Tuning an antibody against a four helix bundle protein

The target is a four helix bundle protein from Flavobacteriales, or possibly one domain of it: MNDFKRHNFKKLKIWQMSMELSKLTLDLTDTFSTYEKYGLKSQMDRCSISIPSNIAEGSSRTNKSFSHFLDISLGSSFELQTQILLANHRKYLSDEKCEIFESKIEEFQRATMVFQNMLNRSDE

The starting binder is an antibody Fv with a VH and a VL chain: VH: QVQLVQSGAEVKKPGASVKVSCKAFGYTFTSLVIHWVRQAPGQGLEWVGWIAAHSGRTNYAQKFQGRVTMTRDTSISTAYMELSRLRSDDTAVYYCARRVTIPPSFYIWGQGTMVTVSS VL: DIQMTQSPSSVSASVGDRVTIACRASESIGNELNWYQQRPGKAPQLLIYAASRLASGVPSRFSGSGSGTDFTLTINSLQPEDFATYYCQQSFTSSTTFGGGTKLEIK

Computed backbone of the complex, before any changes:
């Protein structure tokens, strides 16, 4: 028998955390120089929005499919982490803000891996 | 309940060192940037530096470069500030405060640690 | 380092008065300006962050304004508990700095 369940994605902690990351990233990239409008800003904006978007999409699917969409979200989070380090190298954010961003990204990654493991156990 | 609890008051002689601790409760320690801020009697607030708990990275005010060392122990959720070659003008209350938001602000402060440097 | 200049250094006022306190940064800090209240013998407490955002539990008689280099804390209709020292702080750089403080005294 199919035990497919749908999640209320707005109540998922990982979705709430990823929404916070997206908002912080968009606020940050709004301060970048106009030279980055089509470069680093554009890449970071798309990447940060992808994280909660894939969680929301996966939540409408089976647990196996949801786990796949969480892999996409995790991948985007590693990409965003790289971009934050590059933005810090270019002095677009302070060293302290970079440490805060990285710690929040890593917290999301850990929470999402835990949630994904729970989904995988439920799918057996 | 979220709080920062600091070690007790210290009395030191000039030339000595002091190490103040700041233990975090009710929050994930590795998400914090711990700042140290001091206040001499009757004076304003003076920033000393910060340590990022997850990486151990530090940043010190220029005035304290070479005399201050900040460390942390993630296993006990504790940050430390050590100030060496103490002078009488290092007499102050030393606060720890945490930042976890962007833009950064100090929502939570420790209770302060009085360090008295006298002969 | 970014210098934060606070004025006045002290103010005498009565309960019910309106008080303004100014803070000027030596270079633009956008909106990254915090205000703290400190009572004698206590740690500072956050009042305003991001220039104009009230911290949780702070009465609406407190307000902040400004951006760039010039910032203002306003206290409308002073209460007895508002007599304290007020500090501004920039959070724009990793080497965060405080203003010199403004002592608000009862007249």
């Amino acid at each position: 028998m199919n035990d497919f369940k749908r999640h209320n994605f707005k109540k998922l902690k990982i979705w709430q955390m990823s929404m916070e990351l997206s908002k912080l990233t968009l606020d940050l990239t709004d301060t970048f120089s106009t030279y980055e409008k089509y470069g680093l800003k554009s890449q970071m904006d798309r990447c940060s929005i992808s994280i909660p978007s894939n969680i929301a999409e996966g939540s409408s699917r089976t647990n196996k499919s949801f786990s796949h969409f969480l892999d996409i979200s995790l991948g985007s989070s590693f990409e965003l982490q790289t971009q934050i380090l590059l933005a810090n190298h270019r002095k677009y954010l302070s060293d302290e803000k970079c440490e805060i961003f990285e710690s929040k990204i890593e917290e999301f990654q850990r929470a999402t891996m835990v949630f994904q493991n729970m989904l995988n156990r439920s799918d057996e | 309940q979220v709080q920062l609890v600091q070690s007790g008051a210290e009395v030191k002689k000039p030339g000595a060192s002091v190490k103040v601790s700041c233990k975090a409760f009710g929050y994930t320690f590795t998400s914090l940037v711990i700042h140290w801020v001091r206040q001499a009697p009757g004076q304003g607030l003076e920033w000393v530096g910060w340590i990022a708990a997850h990486s151990g990275r530090t940043n010190y005010a220029q005035k304290f470069q070479g005399r201050v060392t900040m460390t942390r122990d993630t296993s006990i959720s504790t940050a430390y500030m050590e100030l060496s070659r103490l002078r009488s003008d290092d007499t102050a209350v030393y606060y720890c405060a945490r930042r976890v938001t962007i833009p950064p602000s100090f929502y939570i402060w420790g209770q302060g640690t009085m360090v008295t440097v006298s002969s | 380092d970014i210098q934060m200049t606070q004025s006045p250094s002290s103010v005498s006022a009565s309960v019910g008065d309106r008080v303004t306190i100014a803070c000027r940064a030596s270079e633009s800090i956008g909106n990254e300006l915090n205000w703290y209240q400190q009572r004698p013998g206590k740690a500072p407490q956050l009042l305003i962050y991001a220039a104009s955002r009230l911290a949780s539990g702070v009465p609406s008689r407190f307000s902040g304004s400004g951006s760039g280099t010039d910032f203002t804390l306003t206290i409308n209709s002073l209460q007895p508990e508002d007599f304290a020292t007020y500090y501004c702080q920039q959070s724009f750089t990793s080497s965060t700095t405080f203003g010199g403080g403004t002592k608000l005294e009862i007249k």

The site centers on a target helix where acidic D95, E96 and E99 lie beside basic K97 and K104 and hydrophobic I100 and F101. Numbering runs sequentially along each chain, and binder residues carry a VH or VL prefix. Each mutant is built on and compared with the best design so far, called the parent. All structures and binding outcomes here are computed predictions, not measurements.

1. Q: Is the VH S31H mutant's predicted binding stronger or weaker? A: Much weaker, so the parent stays. VH S31 in CDR-H1 only grazes target S103 and E107. Histidine may be too bulky here, but the mutant has no reliable modelled placement, so contacts cannot confirm that.

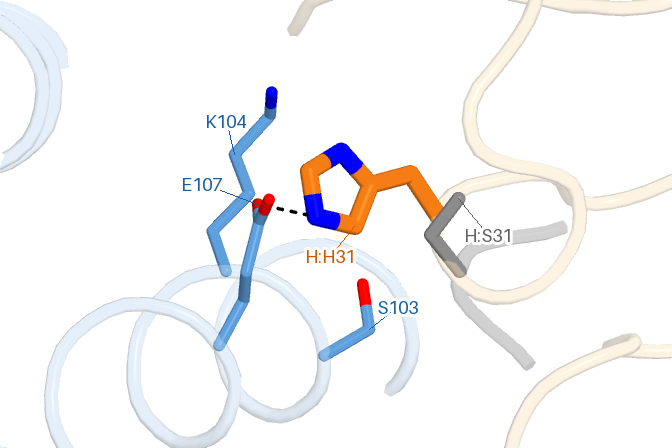
VH S31H near target S103, K104 and E107, with the old side chain gray, the new one orange and target residues blue. Only one of the repeated predictions is pictured each time, with dashes for its possible hydrogen bonds; the text follows the consensus of the predictions, so the two can differ.

2. Q: Is the VL S94D mutant expected to bind more tightly than the parent? A: No, predicted binding is weaker, and serine stays. This CDR-L3 residue hydrogen-bonds to the backbone of target D95 and E96. Aspartate keeps those bonds and rests against target S94 and D95, but it brings a negative charge close to two acidic side chains. Repulsion probably outweighs the added packing.

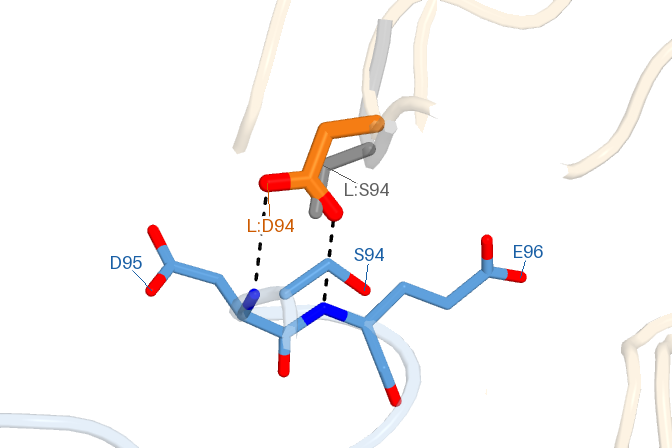
VL S94D with target S94, D95 and E96.

3. Q: Does modelled binding get better or worse with VH S31T, H35R and R57K? A: Far worse, most likely, and none is kept. Besides the light contact at VH S31, the parent has VH H35 hydrogen-bonding to target E96 and VH R57 forming salt bridges with target D95 and E99. The mutant cannot be placed with confidence, and no single mutation can be blamed. Extra positive charge evidently does not guarantee a fit to an acidic patch.

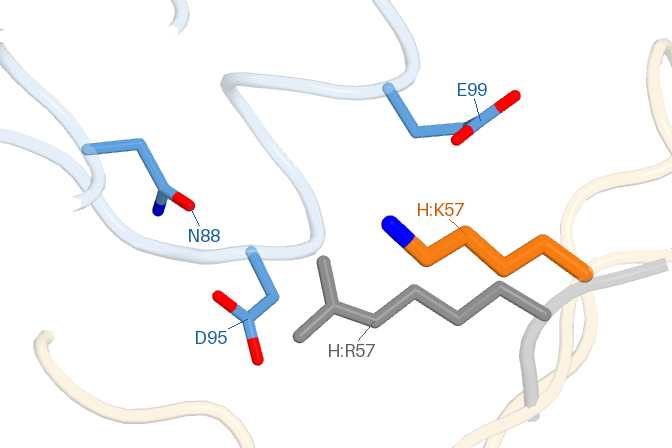
VH R57K with target N88, D95 and E99.

4. Q: Which word fits predicted binding with VH R57S, VH P104K and VL E32S: stronger or weaker? A: Weaker by a wide margin, so the parent stands. The serines remove the charges that pair VH R57 with target D95 and E99, and VL E32 with target K97. Lysine replaces a CDR-H3 proline lying against target E96 and K97. Lost salt bridges are a plausible cause, though there is no dependable complex to inspect.

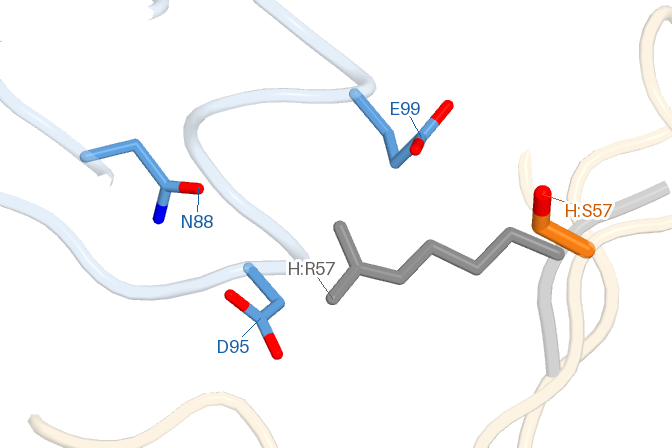
VH R57S, with the mutant laid onto the parent's pose, near target N88, D95 and E99.

5. Q: Does the VH R99H mutant hold the target more tightly in the prediction? A: No, far more weakly, and it is dropped. VH R99 in CDR-H3 makes a salt bridge with target E96. Histidine is shorter and mostly uncharged, and its rigid polar ring may offer nothing in exchange. Its actual contacts are unknown because the mutant's placement is uncertain.

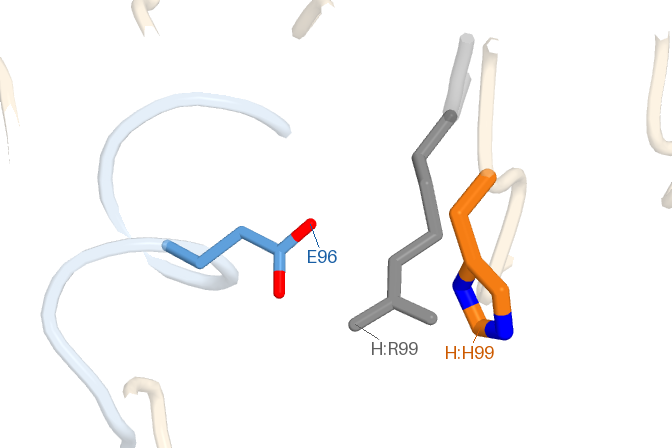
VH R99H, with the mutant overlaid on the parent's pose, near target E96.

6. Q: Should we expect better or worse binding from VH R57I, VH T101V and VL T93Y? A: Much worse, most likely, so all are discarded. In the parent, VH T101 just brushes target I100, as VL T93 does target S94. Isoleucine cannot replace the salt bridges of VH R57, and no trustworthy binding arrangement emerges. Each mutant lacking that arginine has fared badly, although always with other mutations present.

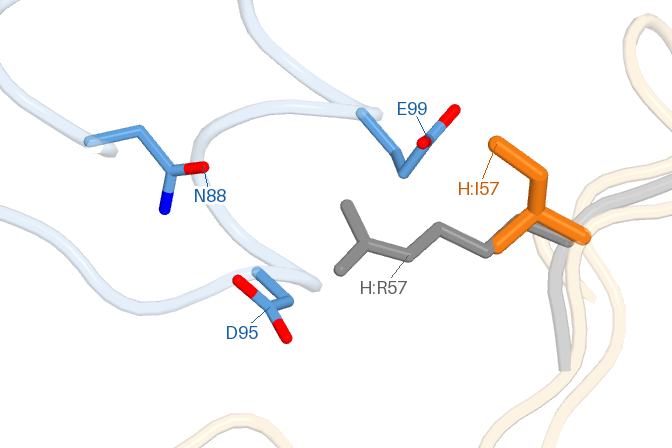
VH R57I, with the mutant superimposed on the parent's pose, near target N88, D95 and E99.

7. Q: Stronger or weaker: what is the prediction for VH S31T, H54L and R99V? A: Neither; it is about equal, and the parent stays. VH T31 now packs against target E107. In CDR-H2, VH L54 gives up the histidine's hydrogen bonds to target E99 and lies against target S103 and E106. VH V99 loses the salt bridge and only skims target E96 and I100. Gains and losses may be cancelling.

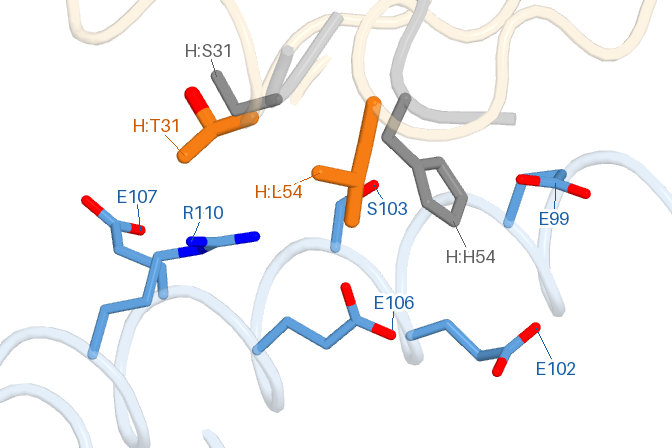
VH H54L and S31T with target E99, E102, S103, E106, E107 and R110.

8. Q: Is the mutant with VH V33I, VL S91K and VL F92L predicted to bind more tightly? A: No, much more weakly, and it is set aside. In the parent, VH V33 sits against target E96 and I100, VL S91 lightly touches target K97, and the VL F92 backbone hydrogen-bonds to that lysine. Crowding or repulsion between lysines could be responsible, but the modelled complex is too uncertain to say.

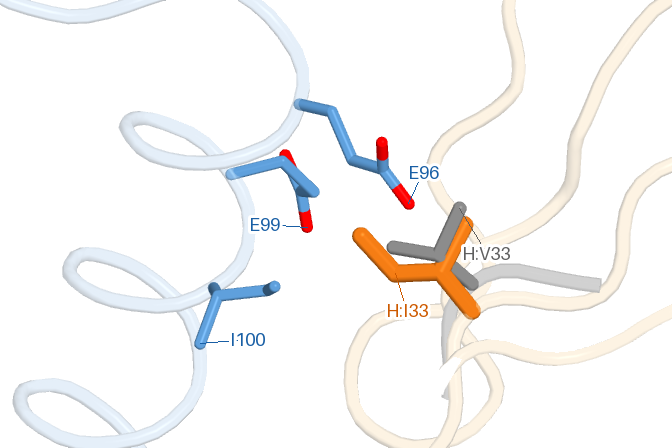
VH V33I with target E96, E99 and I100.

9. Q: Does computed binding get better or worse with VH R99V alone? A: Far better, most likely, and this mutant becomes the parent. The salt bridge to target E96 gives way to packing against target I100. A compact hydrophobic side chain seems to suit this spot better than long, charged arginine or polar histidine. The result also suggests that the other mutations in mutant 7, separately or together, masked the valine's benefit.

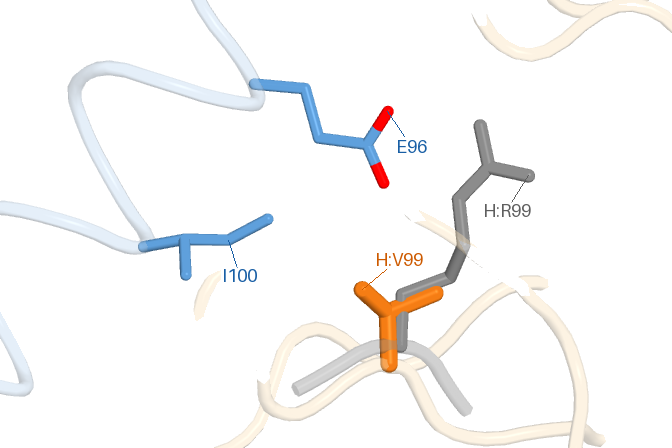
VH R99V with target E96 and I100.

10. Q: Is predicted binding stronger or weaker for VH T30L? A: About equal, so threonine stays. In the parent, this CDR-H1 residue hydrogen-bonds to target R110, whereas leucine makes only glancing contact with target S103 and R110. That bond appears to contribute little.

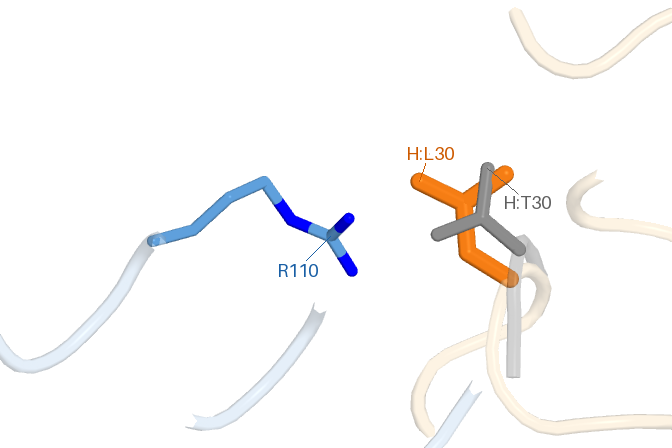
VH T30L with target R110.

11. Q: Do VH P104L, VH F106M and VL S94D tighten modelled binding? A: No, it is far weaker, and none is carried forward. VH L104 loses the proline's packing against target E96 and K97, while VH position 106 has no lasting target contact before or after. VL D94 again puts like charge beside target D95 and E96. Elsewhere, VH V33 gains contact with target I100, but VH T30 loses its bond to target R110, and VH H54 loses its hold on target E102 and the E99 backbone. The aspartate is a suspect, having hurt alone, but may not explain the whole drop.

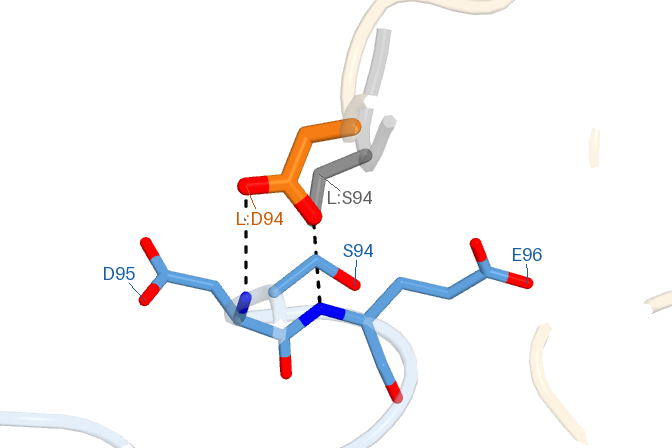
VL S94D beside target S94, D95 and E96.

12. Q: Is binding expected to get better or worse with VL F92T? A: Worse, most likely, so phenylalanine stays. Its backbone hydrogen bond to target K97 disappears, leaving threonine in faint contact with target S94 and K97. Since the bond comes from the main chain, the aromatic ring may help indirectly by holding CDR-L3 in shape.

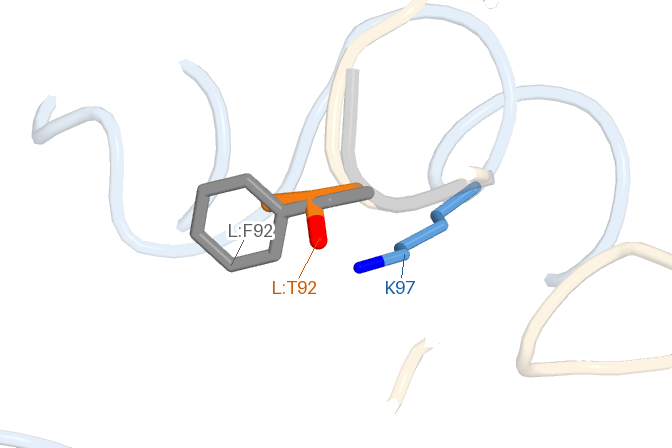
VL F92T with target K97.

13. Q: Which describes predicted binding with VH S31T, V100N and P104L: stronger or weaker? A: Stronger, and all three enter the new parent. VH T31 packs against target E107, which serine hardly reached. VH N100 keeps the backbone hydrogen bond to target K104, VH L104 rests on target E96 and K97 as proline did, and VH V33 gains contact with target I100. Closer packing may explain the gain, but no mutation can be credited alone. The same leucine had no stable target contact in mutant 11, so context seems to matter.

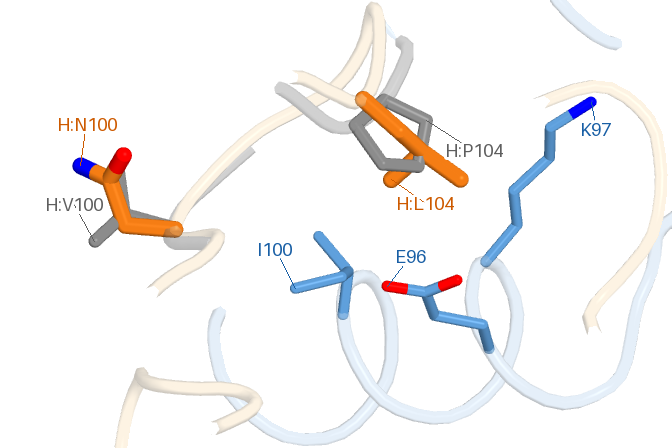
VH P104L and V100N with target E96, K97 and I100.

14. Q: Is the VH H54N mutant predicted to bind more tightly than the parent? A: No, the prediction is essentially unchanged, and histidine stays. Asparagine retains the hydrogen bond to target E106 and the packing against target S103, while losing the bonds to target E99 and the contact with target E102. A smaller polar residue apparently suffices.

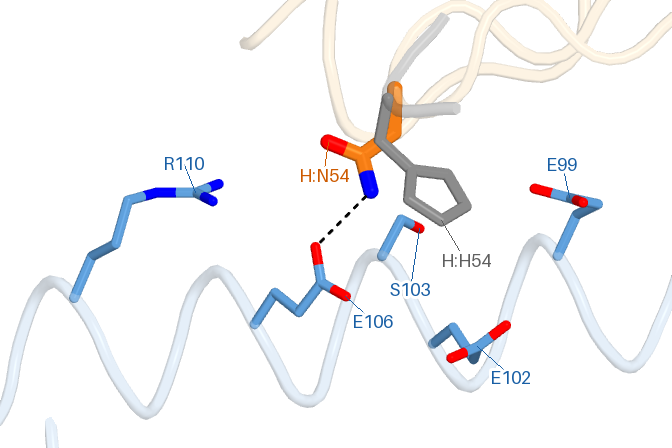
VH H54N with target E99, E102, S103, E106 and R110.

15. Q: Does modelled binding get better or worse with VH H54N, VH T101S and VL S95N? A: Most likely neither, so the parent remains. VH N54 behaves as it does alone. VH S101, like the threonine, only skirts target E20, L24, I100 and K104, and neither residue at VL position 95 makes sustained contact with the target.

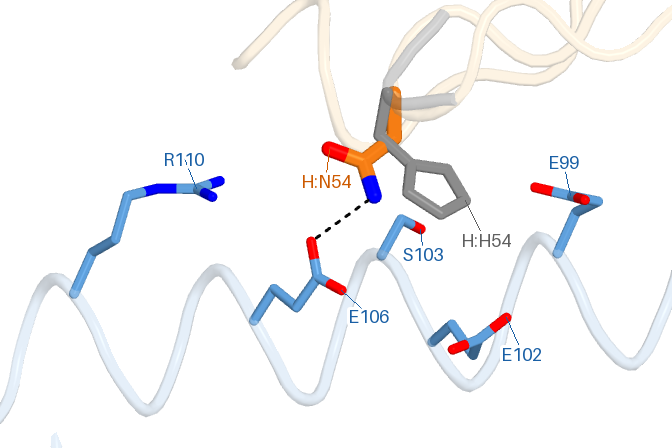
VH H54N beside target E99, E102, S103, E106 and R110.

The best design is mutant 13, which carries VH S31T, R99V, V100N and P104L and is predicted to bind far better than the start, with a confidently modelled interface: VH: QVQLVQSGAEVKKPGASVKVSCKAFGYTFTTLVIHWVRQAPGQGLEWVGWIAAHSGRTNYAQKFQGRVTMTRDTSISTAYMELSRLRSDDTAVYYCARVNTIPLSFYIWGQGTMVTVSS VL: DIQMTQSPSSVSASVGDRVTIACRASESIGNELNWYQQRPGKAPQLLIYAASRLASGVPSRFSGSGSGTDFTLTINSLQPEDFATYYCQQSFTSSTTFGGGTKLEIK

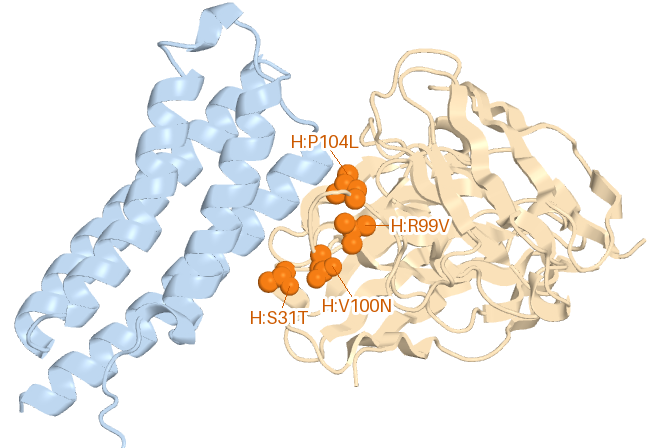
The whole final complex, with the target pale blue, the binder pale orange and side chains that differ from the start as orange spheres.

So what does this target want? The predictions most clearly favor a compact hydrophobic residue, valine, at VH position 99 against target I100. They also favor VH T31, N100 and L104 as a set. VH V33, W50 and I102 supply further packing along the helix.

Around that packing, the favored design matches the target's charges. VH R57 pairs with target D95 and E99, VH H35 and S55 hydrogen-bond to target E96 and E99 respectively, and VL E32 pairs with target K97, although none of these is tested alone. Single mutations support keeping aromatic VL F92 and small, neutral VL S94. There is more freedom at VH position 30, and VH position 54 accepts histidine or asparagine.

The predictions disfavor histidine at VH position 31 or 99, threonine at VL position 92, and a negative charge at VL position 94, beside the target's own D95 and E96.